User: The target is an SRCR domain-containing protein from Deuterostomia, possibly just one domain of it: MQHTVILLTVRLVGGQASNEGRIEVYHDGQWGTVCDDYWDDNDASVICRQLGFGSSGTAFGSANFGEGSGEIWYDDVACSGHEANIDECGSRGWGIHNCVHGEDAGVFCSTSTGDDPSTV

The starting design is a 90-residue minibinder: LAGNLSAQDYKEFRKIGARLLKVMSPEEVRREIEKLKQAESFEEILEVAREILRKARERGASPGDLEFIRFAFEKFFRHHGRSFYERYLQ

Folding the sequences together gives this model.
């Protein structure tokens, strides 16, 4: 997947390592953030799995990894924890929120023995 | 029910209160929010939510502010496994 290897729809920004940071989601040509309202470890674990870090994530809120800018793409993300991607979780739709960037969500992903998703 | 409400639930109630201040006095907002906090069932919270939306609409809350308030209640109910209550908030 050379040319298409990283059509990432999710990235982590502002962490001290690649396995943590503010969640940003790519949509409509822009990176946007996720609101921390009802953001929990089930949601974080889906992000961490989607990025290939393994099955366990810890949710952070209140812009713990810094405020983003621009759009807030997701609010009230309702993952069961089994989803492969955040867009399989329930939400209100793109850009529909009652939030500010001081509420930007983040994650810390446990690094499993599976390592970085860069190799299969 | 108060023992079952989380800090996140109270955060949503605070957001609702902030929008209600546009059309209600601080004392009236406090009373409405207290009804939510003192409710003994999710059905009672639904009844209070419907009344809040009705009052806000009658007092000229904008469509956007009504949607904001409705959305906060919908998040609350979905979080507590009562997403089907959303249809009664229209």
């Amino acid at each position: 997947m050379q040319h298409t290897v990283i059509l990432l729809t999710v990235r982590l920004v502002g962490g001290q390592a690649s396995n943590e940071g503010r969640i940003e989601v790519y949509h409509d040509g822009q990176w946007g953030t996720v609101c921390d309202d009802y953001w929990d470890d089930n949601d974080a674990s889906v992000i961490c799995r989607q990025l290939g870090f393994g099955s366990s994530g810890t949710a952070f809120g209140s812009a713990n990894f810094g405020e983003g800018s621009g759009e807030i793409w997701y609010d009230d993300v309702a993952c069961s924890g089994h989803e492969a991607n955040i867009d399989e979780c329930g939400s209100r739709g793109w850009g529909i929120h009652n939030c500010v960037h001081g509420e930007d969500a983040g994650v810390f992903c446990s690094t499993s023995t599976g390592d970085d998703p860069s190799t299969v | 029910l108060a023992g079952n409400l989380s800090a996140q639930d109270y955060k949503e109630f605070r957001k609702i209160g902030a929008r209600l201040l546009k059309v209600m006095s601080p004392e009236e907002v406090r009373r409405e929010i207290e009804k939510l906090k003192q409710a003994e069932s999710f059905e009672e919270i639904l009844e209070v939510a419907r009344e809040i939306l009705r009052k806000a609409r009658e007092r000229g809350a904008s469509p956007g502010d009504l949607e904001f308030i409705r959305f906060a209640f919908e998040k609350f109910f979905r979080h507590h496994g009562r997403s089907f209550y959303e249809r009664y908030l229209q």

Where do they meet?

Reply: Binder helices 1, 4 and 5 face a patch of target loops. The patch includes acidic D36, D37, D75, D76 and E103, along with Y38, R92, I96, H97 and N98. All structures and outcomes here are computed, not measured, with each effect coming from a comparison of predicted interfaces.

User: Each trial mutates the incumbent, the best binder so far. What does Q8M in helix 1 do?

Reply: Predicted binding is unchanged. Glutamine packs against the target's Y38, and methionine, similarly long and flexible, does the same. The starting design remains the incumbent.

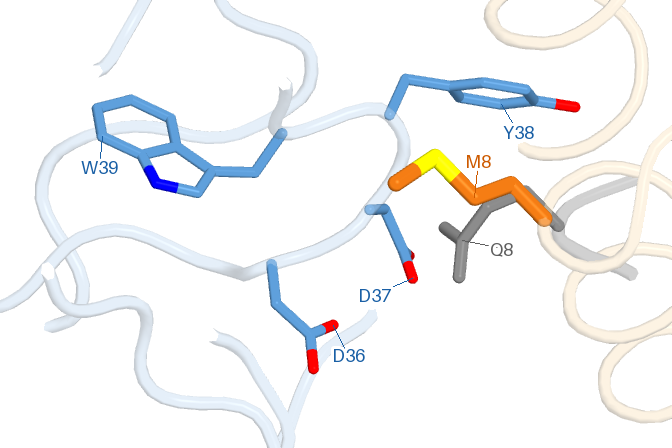
Q8M near target D36, D37, Y38 and W39, with the old side chain gray, the new one orange and target residues blue. In every panel, a dashed line is a polar contact in that particular model; the description keeps to bonds found in a majority of the models.

User: And K75V, in helix 4?

Reply: That is a predicted loss. The binder's K75 forms salt bridges with target D37 and D75, hydrogen-bonds to N98 and packs against Y38, D75 and D76. Valine has neither the reach nor the charge, a likely cause, though the variant has no reliable placement to inspect.

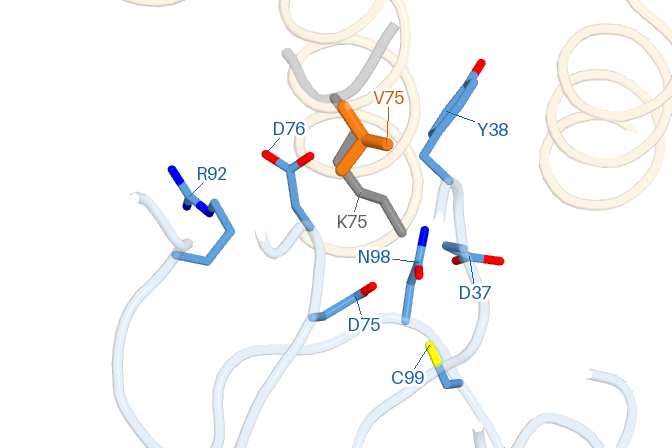
K75V with target D37, Y38, D75, D76 and N98.

User: What about R78M, on the same helix?

Reply: Computed binding goes down. The arginine pairs with target D76 while lying near the like-charged target R92. Losing that attraction may cost more than removing the repulsion saves, but the variant's pose is uncertain.

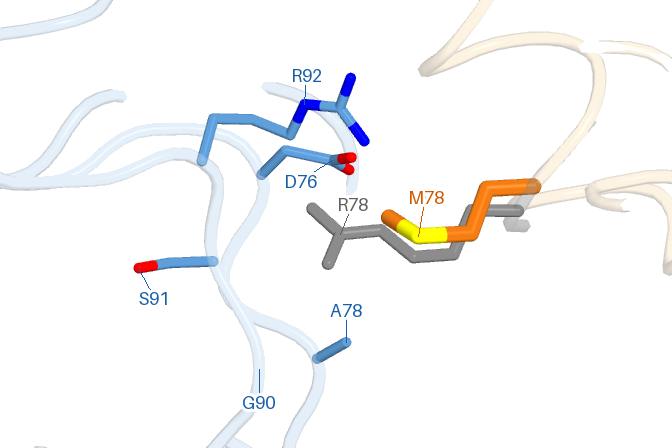
R78M with target D76, A78 and R92.

User: How does K15L fare in helix 1?

Reply: It is expected to hurt. The lysine makes salt bridges to target D37 and E103 and hydrogen-bonds to N98, including its backbone. A leucine side chain can do none of this, which plausibly explains the result, although the prediction does not settle on a binding mode.

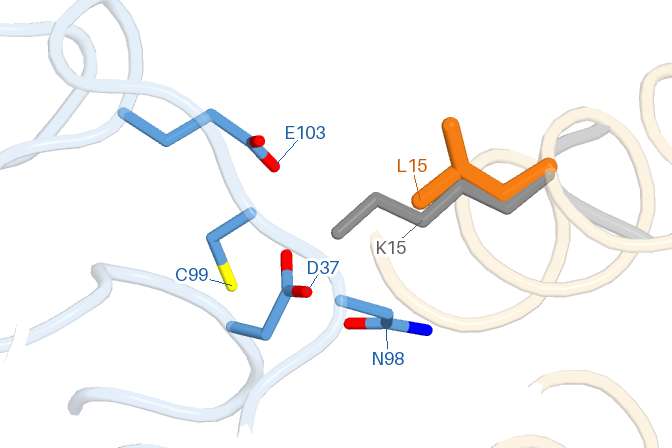
K15L laid onto the earlier design's pose, with target D37, N98 and E103.

User: What happens with K75F?

Reply: It is predicted to destabilize the complex severely. Phenylalanine puts an uncharged ring where lysine meets target D37 and D75, and no dependable pose emerges. Together with valine, it suggests that hydrophobic bulk cannot replace lysine among these acids.

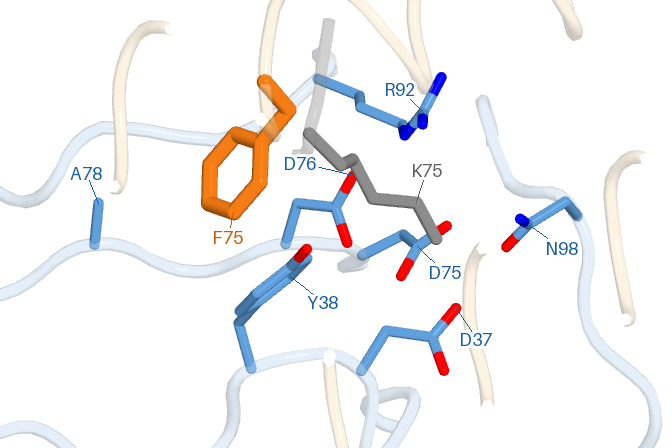
K75F with target D37, Y38, D75 and D76.

User: And the neighboring binder mutation, F76A?

Reply: Predicted binding is reduced. The phenylalanine only grazes target Y38, and the variant cannot be placed with confidence, so the contacts do not explain this. The ring might support the binder's own fold.

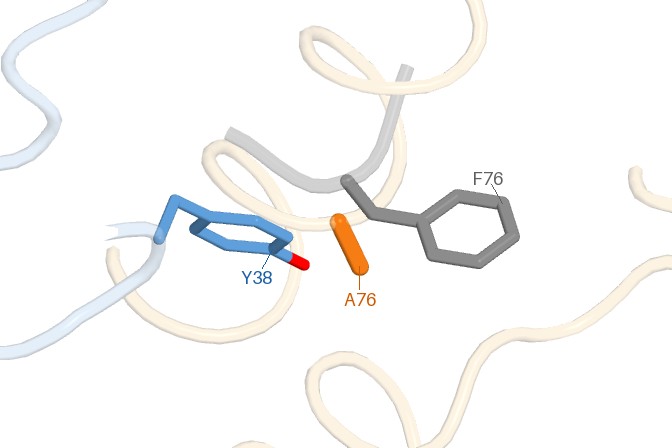
F76A with target Y38.

User: What does F71R do in helix 4?

Reply: Computed binding holds about level. Phenylalanine rests against target R92, I96, H97 and N98. Arginine gives up R92, keeps the others and adds a hydrogen bond to the H97 backbone, so an aromatic ring seems dispensable here. The starting design is still the incumbent.

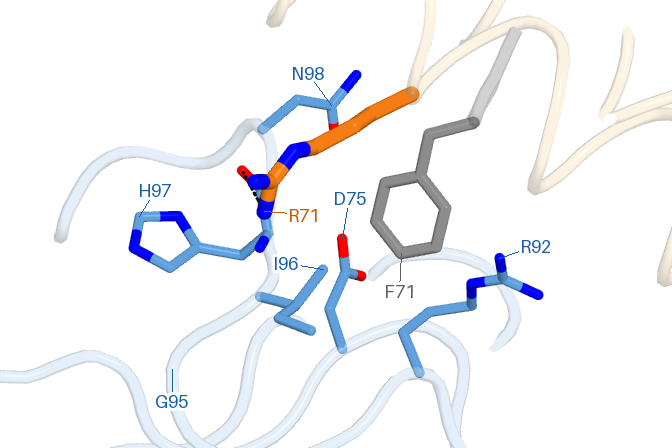
F71R with target R92, I96, H97 and N98.

User: What about E12Q in helix 1?

Reply: It brings a large predicted gain. The glutamate packs on target Y38 and hydrogen-bonds to N98, but its negative charge sits close to target D37. Glutamine keeps the Y38 packing, drops the N98 bond and hydrogen-bonds to D37. The binder's Q8 also gains hydrogen bonds to the backbone of target D36 and Y38.

The likely lesson is that an amide of nearly the same shape turns a repulsion into an attraction. E12Q is carried forward in the new incumbent.

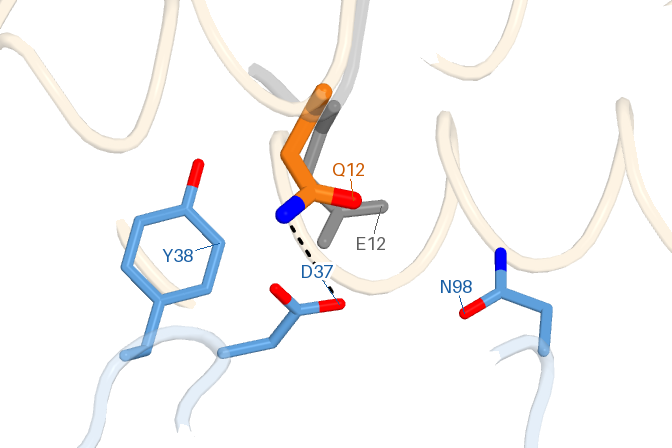
E12Q with target D37, Y38 and N98.

User: How does K11Y do, one position earlier?

Reply: Computed binding falls. Lysine forms salt bridges with target D36, D37 and E103, whereas tyrosine offers only a hydrogen bond to E103. The binder's K15 also loses its bond to the target N98 backbone, while E74 gains packing on target R92. A neutral hydroxyl appears a poor substitute for a positive charge in this acidic cluster.

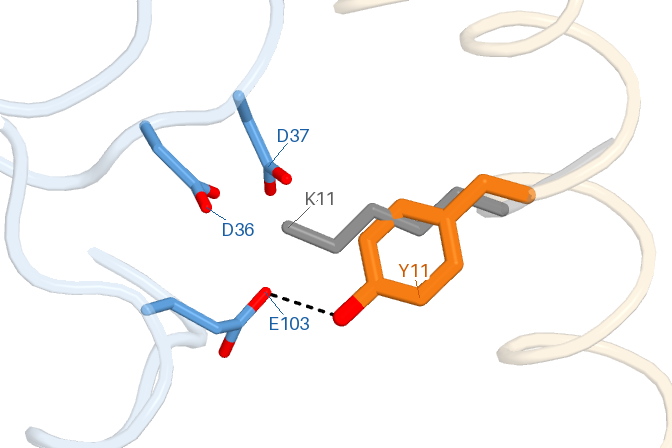
K11Y with target D36, D37 and E103.

User: Now that the binder carries Q12, what does Q8M do?

Reply: Predicted binding is again essentially unchanged. Methionine preserves the packing on target D37 and Y38 but cannot make glutamine's hydrogen bonds to the D36 and Y38 backbone. Those bonds therefore seem to add little, or methionine's packing offsets their loss. Q8 stays.

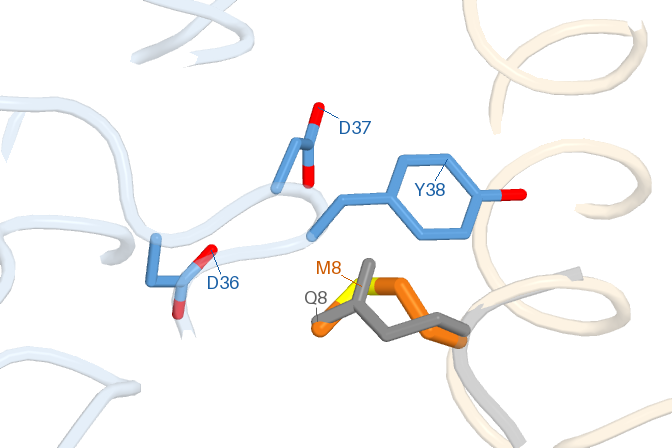
Q8M with target D36, D37 and Y38.

User: What about F71L?

Reply: Predicted binding is improved. Leucine still packs on target I96, H97 and N98, but no longer on R92. Nearby, the binder's R78 trades a hydrogen bond to the target D76 backbone for packing on that residue.

Arginine also left R92 without a predicted gain, so that alone is unlikely to be the reason. A compact nonpolar side chain may simply fit this loop better. F71L joins E12Q in the incumbent.

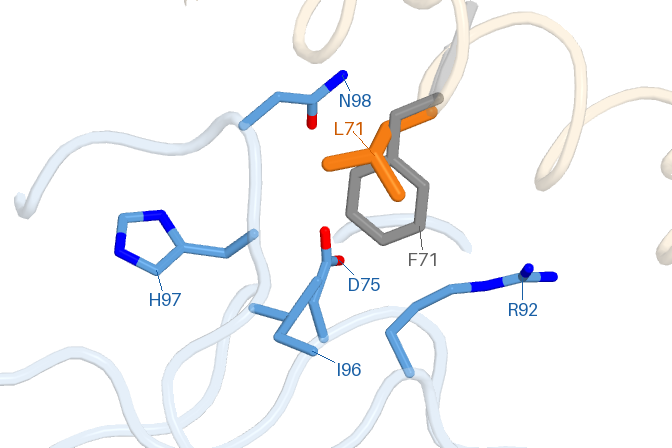
F71L with target R92, I96, H97 and N98.

User: And K11L?

Reply: The predicted loss is large. The salt bridges to target D36, D37 and E103 disappear, and leucine merely brushes D37. It fits the tyrosine result: both remove the charge, and leucine cannot even offer a hydrogen bond.

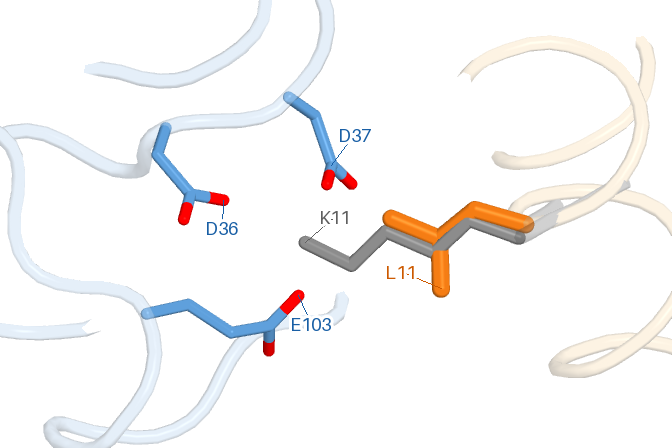
K11L with target D36, D37 and E103.

User: What does D9L do, also in helix 1?

Reply: Computed binding goes down sharply. Aspartate hydrogen-bonds to target Y38, which leucine hardly reaches. Elsewhere, binder Q12 loses its packing on Y38, K75 its packing on target D75, and E86 its salt bridge to target R92. New contacts from binder K11 and H79 apparently do not compensate. The aspartate's bond may help set the register of the wider interface.

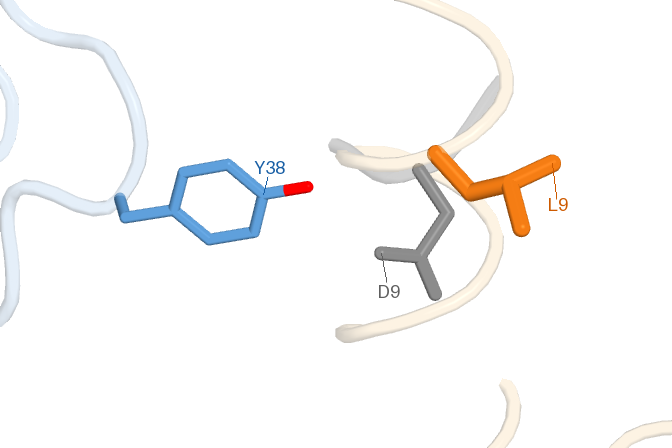
D9L with target Y38.

User: How about F68E in helix 4?

Reply: It is expected to hurt badly. Like phenylalanine, glutamate packs on target N98 and hydrogen-bonds to it through the binder's backbone, so the local contacts do not account for the drop. Farther off, binder R78 stops packing on target D76 and E86 loses target R92, while K11 gains packing on D37. An extra negative charge near an acidic surface may be unfavorable, or the ring may brace the binder.

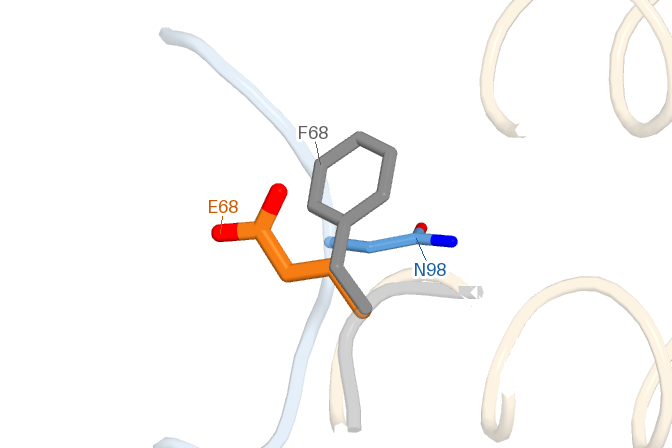
F68E with target N98.

User: What happens with K75A?

Reply: Predicted binding is greatly reduced. Alanine retains packing on target Y38 and D76, but the salt bridges to D37 and D75 and the hydrogen bond to N98 are gone. The binder's R78 also loses its salt bridge and packing with target D76, though K15 and L71 add some packing. Since even a small replacement fares poorly, crowding alone probably does not explain the valine and phenylalanine results.

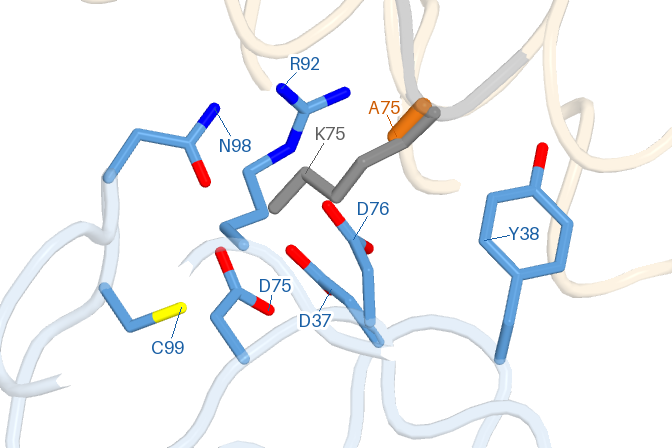
K75A with target D37, Y38, D75, D76 and N98.

User: And Q8L?

Reply: This is predicted to destabilize the complex substantially. Glutamine packs on target D37 and Y38 and hydrogen-bonds to the Y38 backbone, while leucine keeps only the Y38 packing. Binder R78 also stops packing on target D76. Methionine was tolerated without that hydrogen bond, so shape is the likelier issue: branched leucine may not lie along the loop as a longer, unbranched chain can.

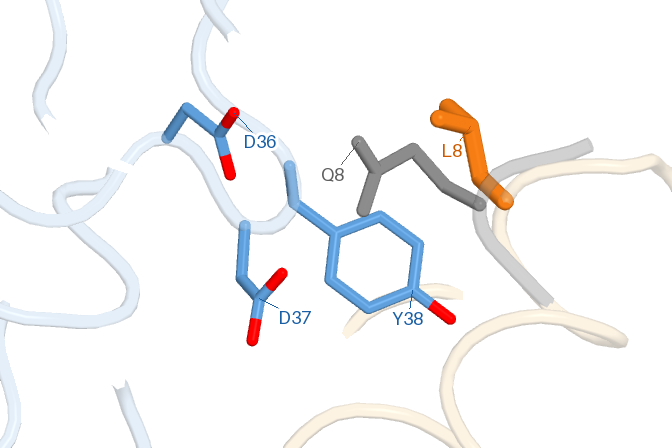
Q8L with target D36, D37 and Y38.

User: What does E86D do in helix 5?

Reply: The result is a predicted loss. Glutamate forms a salt bridge with target R92, but aspartate holds no consistent contact with the target. Binder R78 meanwhile swaps packing on target D76 for a hydrogen bond to its backbone. With the charge conserved, the side chain is probably just one carbon too short.

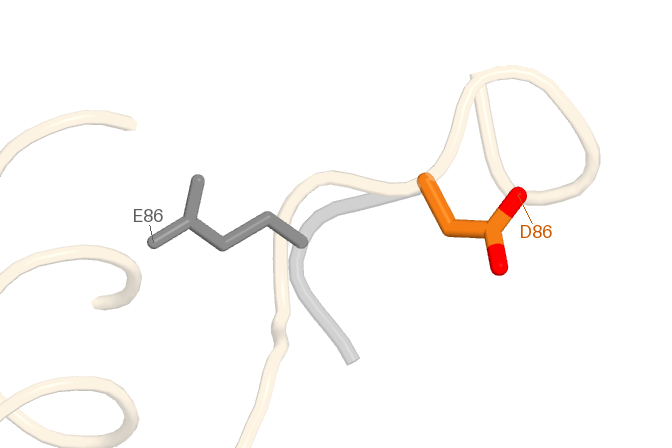
E86D, with the old binder laid onto the new pose and no target residue close enough to be drawn.

User: How does K75R fare?

Reply: Computed binding drops steeply. Arginine keeps the positive charge, yet the prediction finds no trustworthy arrangement for the complex. Its broad, flat guanidinium group may not fit where lysine's compact tip meets target D37, D75 and N98. Taken with valine, phenylalanine and alanine, this suggests the site needs both lysine's charge and its shape.

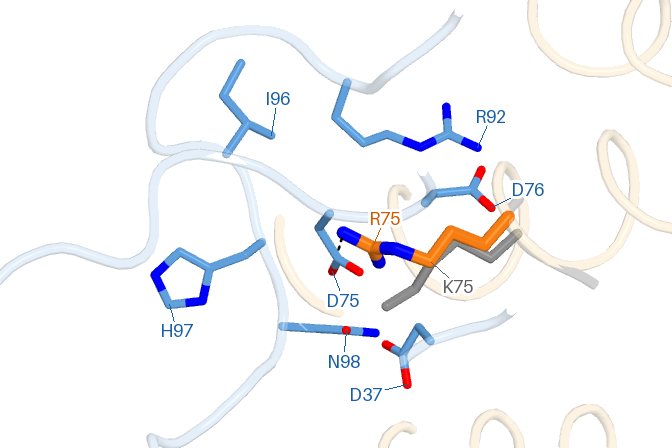
K75R with target D37, D75, D76 and N98.

User: What about H79F in helix 4?

Reply: Predicted binding stays about the same. Either ring packs against target Y38, so histidine's polar nitrogens seem unnecessary. Binder R78 loses its packing on target D76 at no evident cost, which cautions against blaming that contact for earlier losses. The incumbent keeps H79.

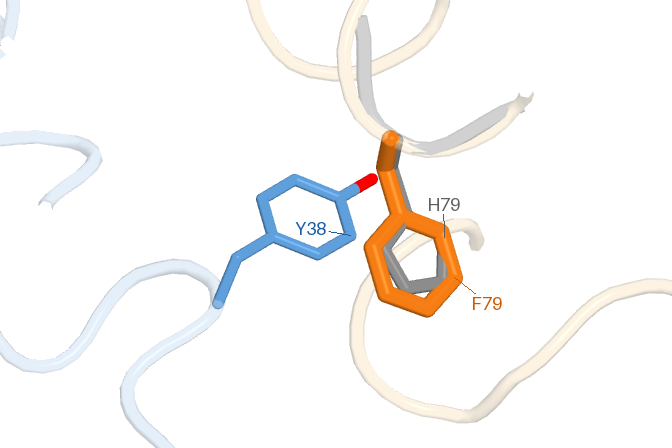
H79F with target Y38.

User: Which design comes out best overall?

Reply: The binder carrying E12Q and F71L, with a confidently modelled interface and predicted binding far better than the start: LAGNLSAQDYKQFRKIGARLLKVMSPEEVRREIEKLKQAESFEEILEVAREILRKARERGASPGDLEFIRLAFEKFFRHHGRSFYERYLQ

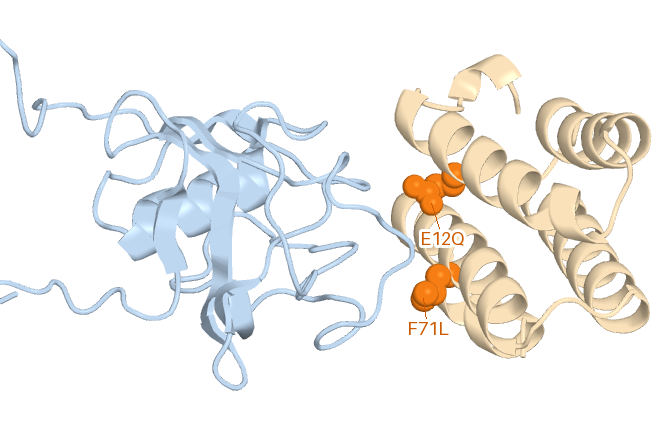
The whole final complex, with the target pale blue, the binder pale orange and the side chains that differ from the start as orange spheres.

User: So what does this target want from a binder?

Reply: The predictions favor positive charges placed precisely against its acidic loops. Binder K11 and K15 serve the cluster around target D37 and E103, K75 bridges D37 and D75, and R78 pairs with D76. Position 75 accepts none of the replacements tried, even arginine. The target's R92 calls for the opposite charge, supplied by binder E86, whose length appears to matter, and by the untested E74.

Around target D37 and Y38, the predictions favor neutral glutamine at binder position 12, hydrogen-bonding aspartate at 9, unbranched glutamine or methionine at 8, and a histidine or phenylalanine ring at 79. Against target I96, H97 and N98, leucine is the preferred choice at binder position 71. The binder's F68 and F76 are worth keeping, though their contacts do not show why.

They argue against a negative charge at binder positions 12 or 68, a branched side chain at 8, a shorter acid at 86, and trading salt bridges or the hydrogen bond at 9 for hydrophobic bulk.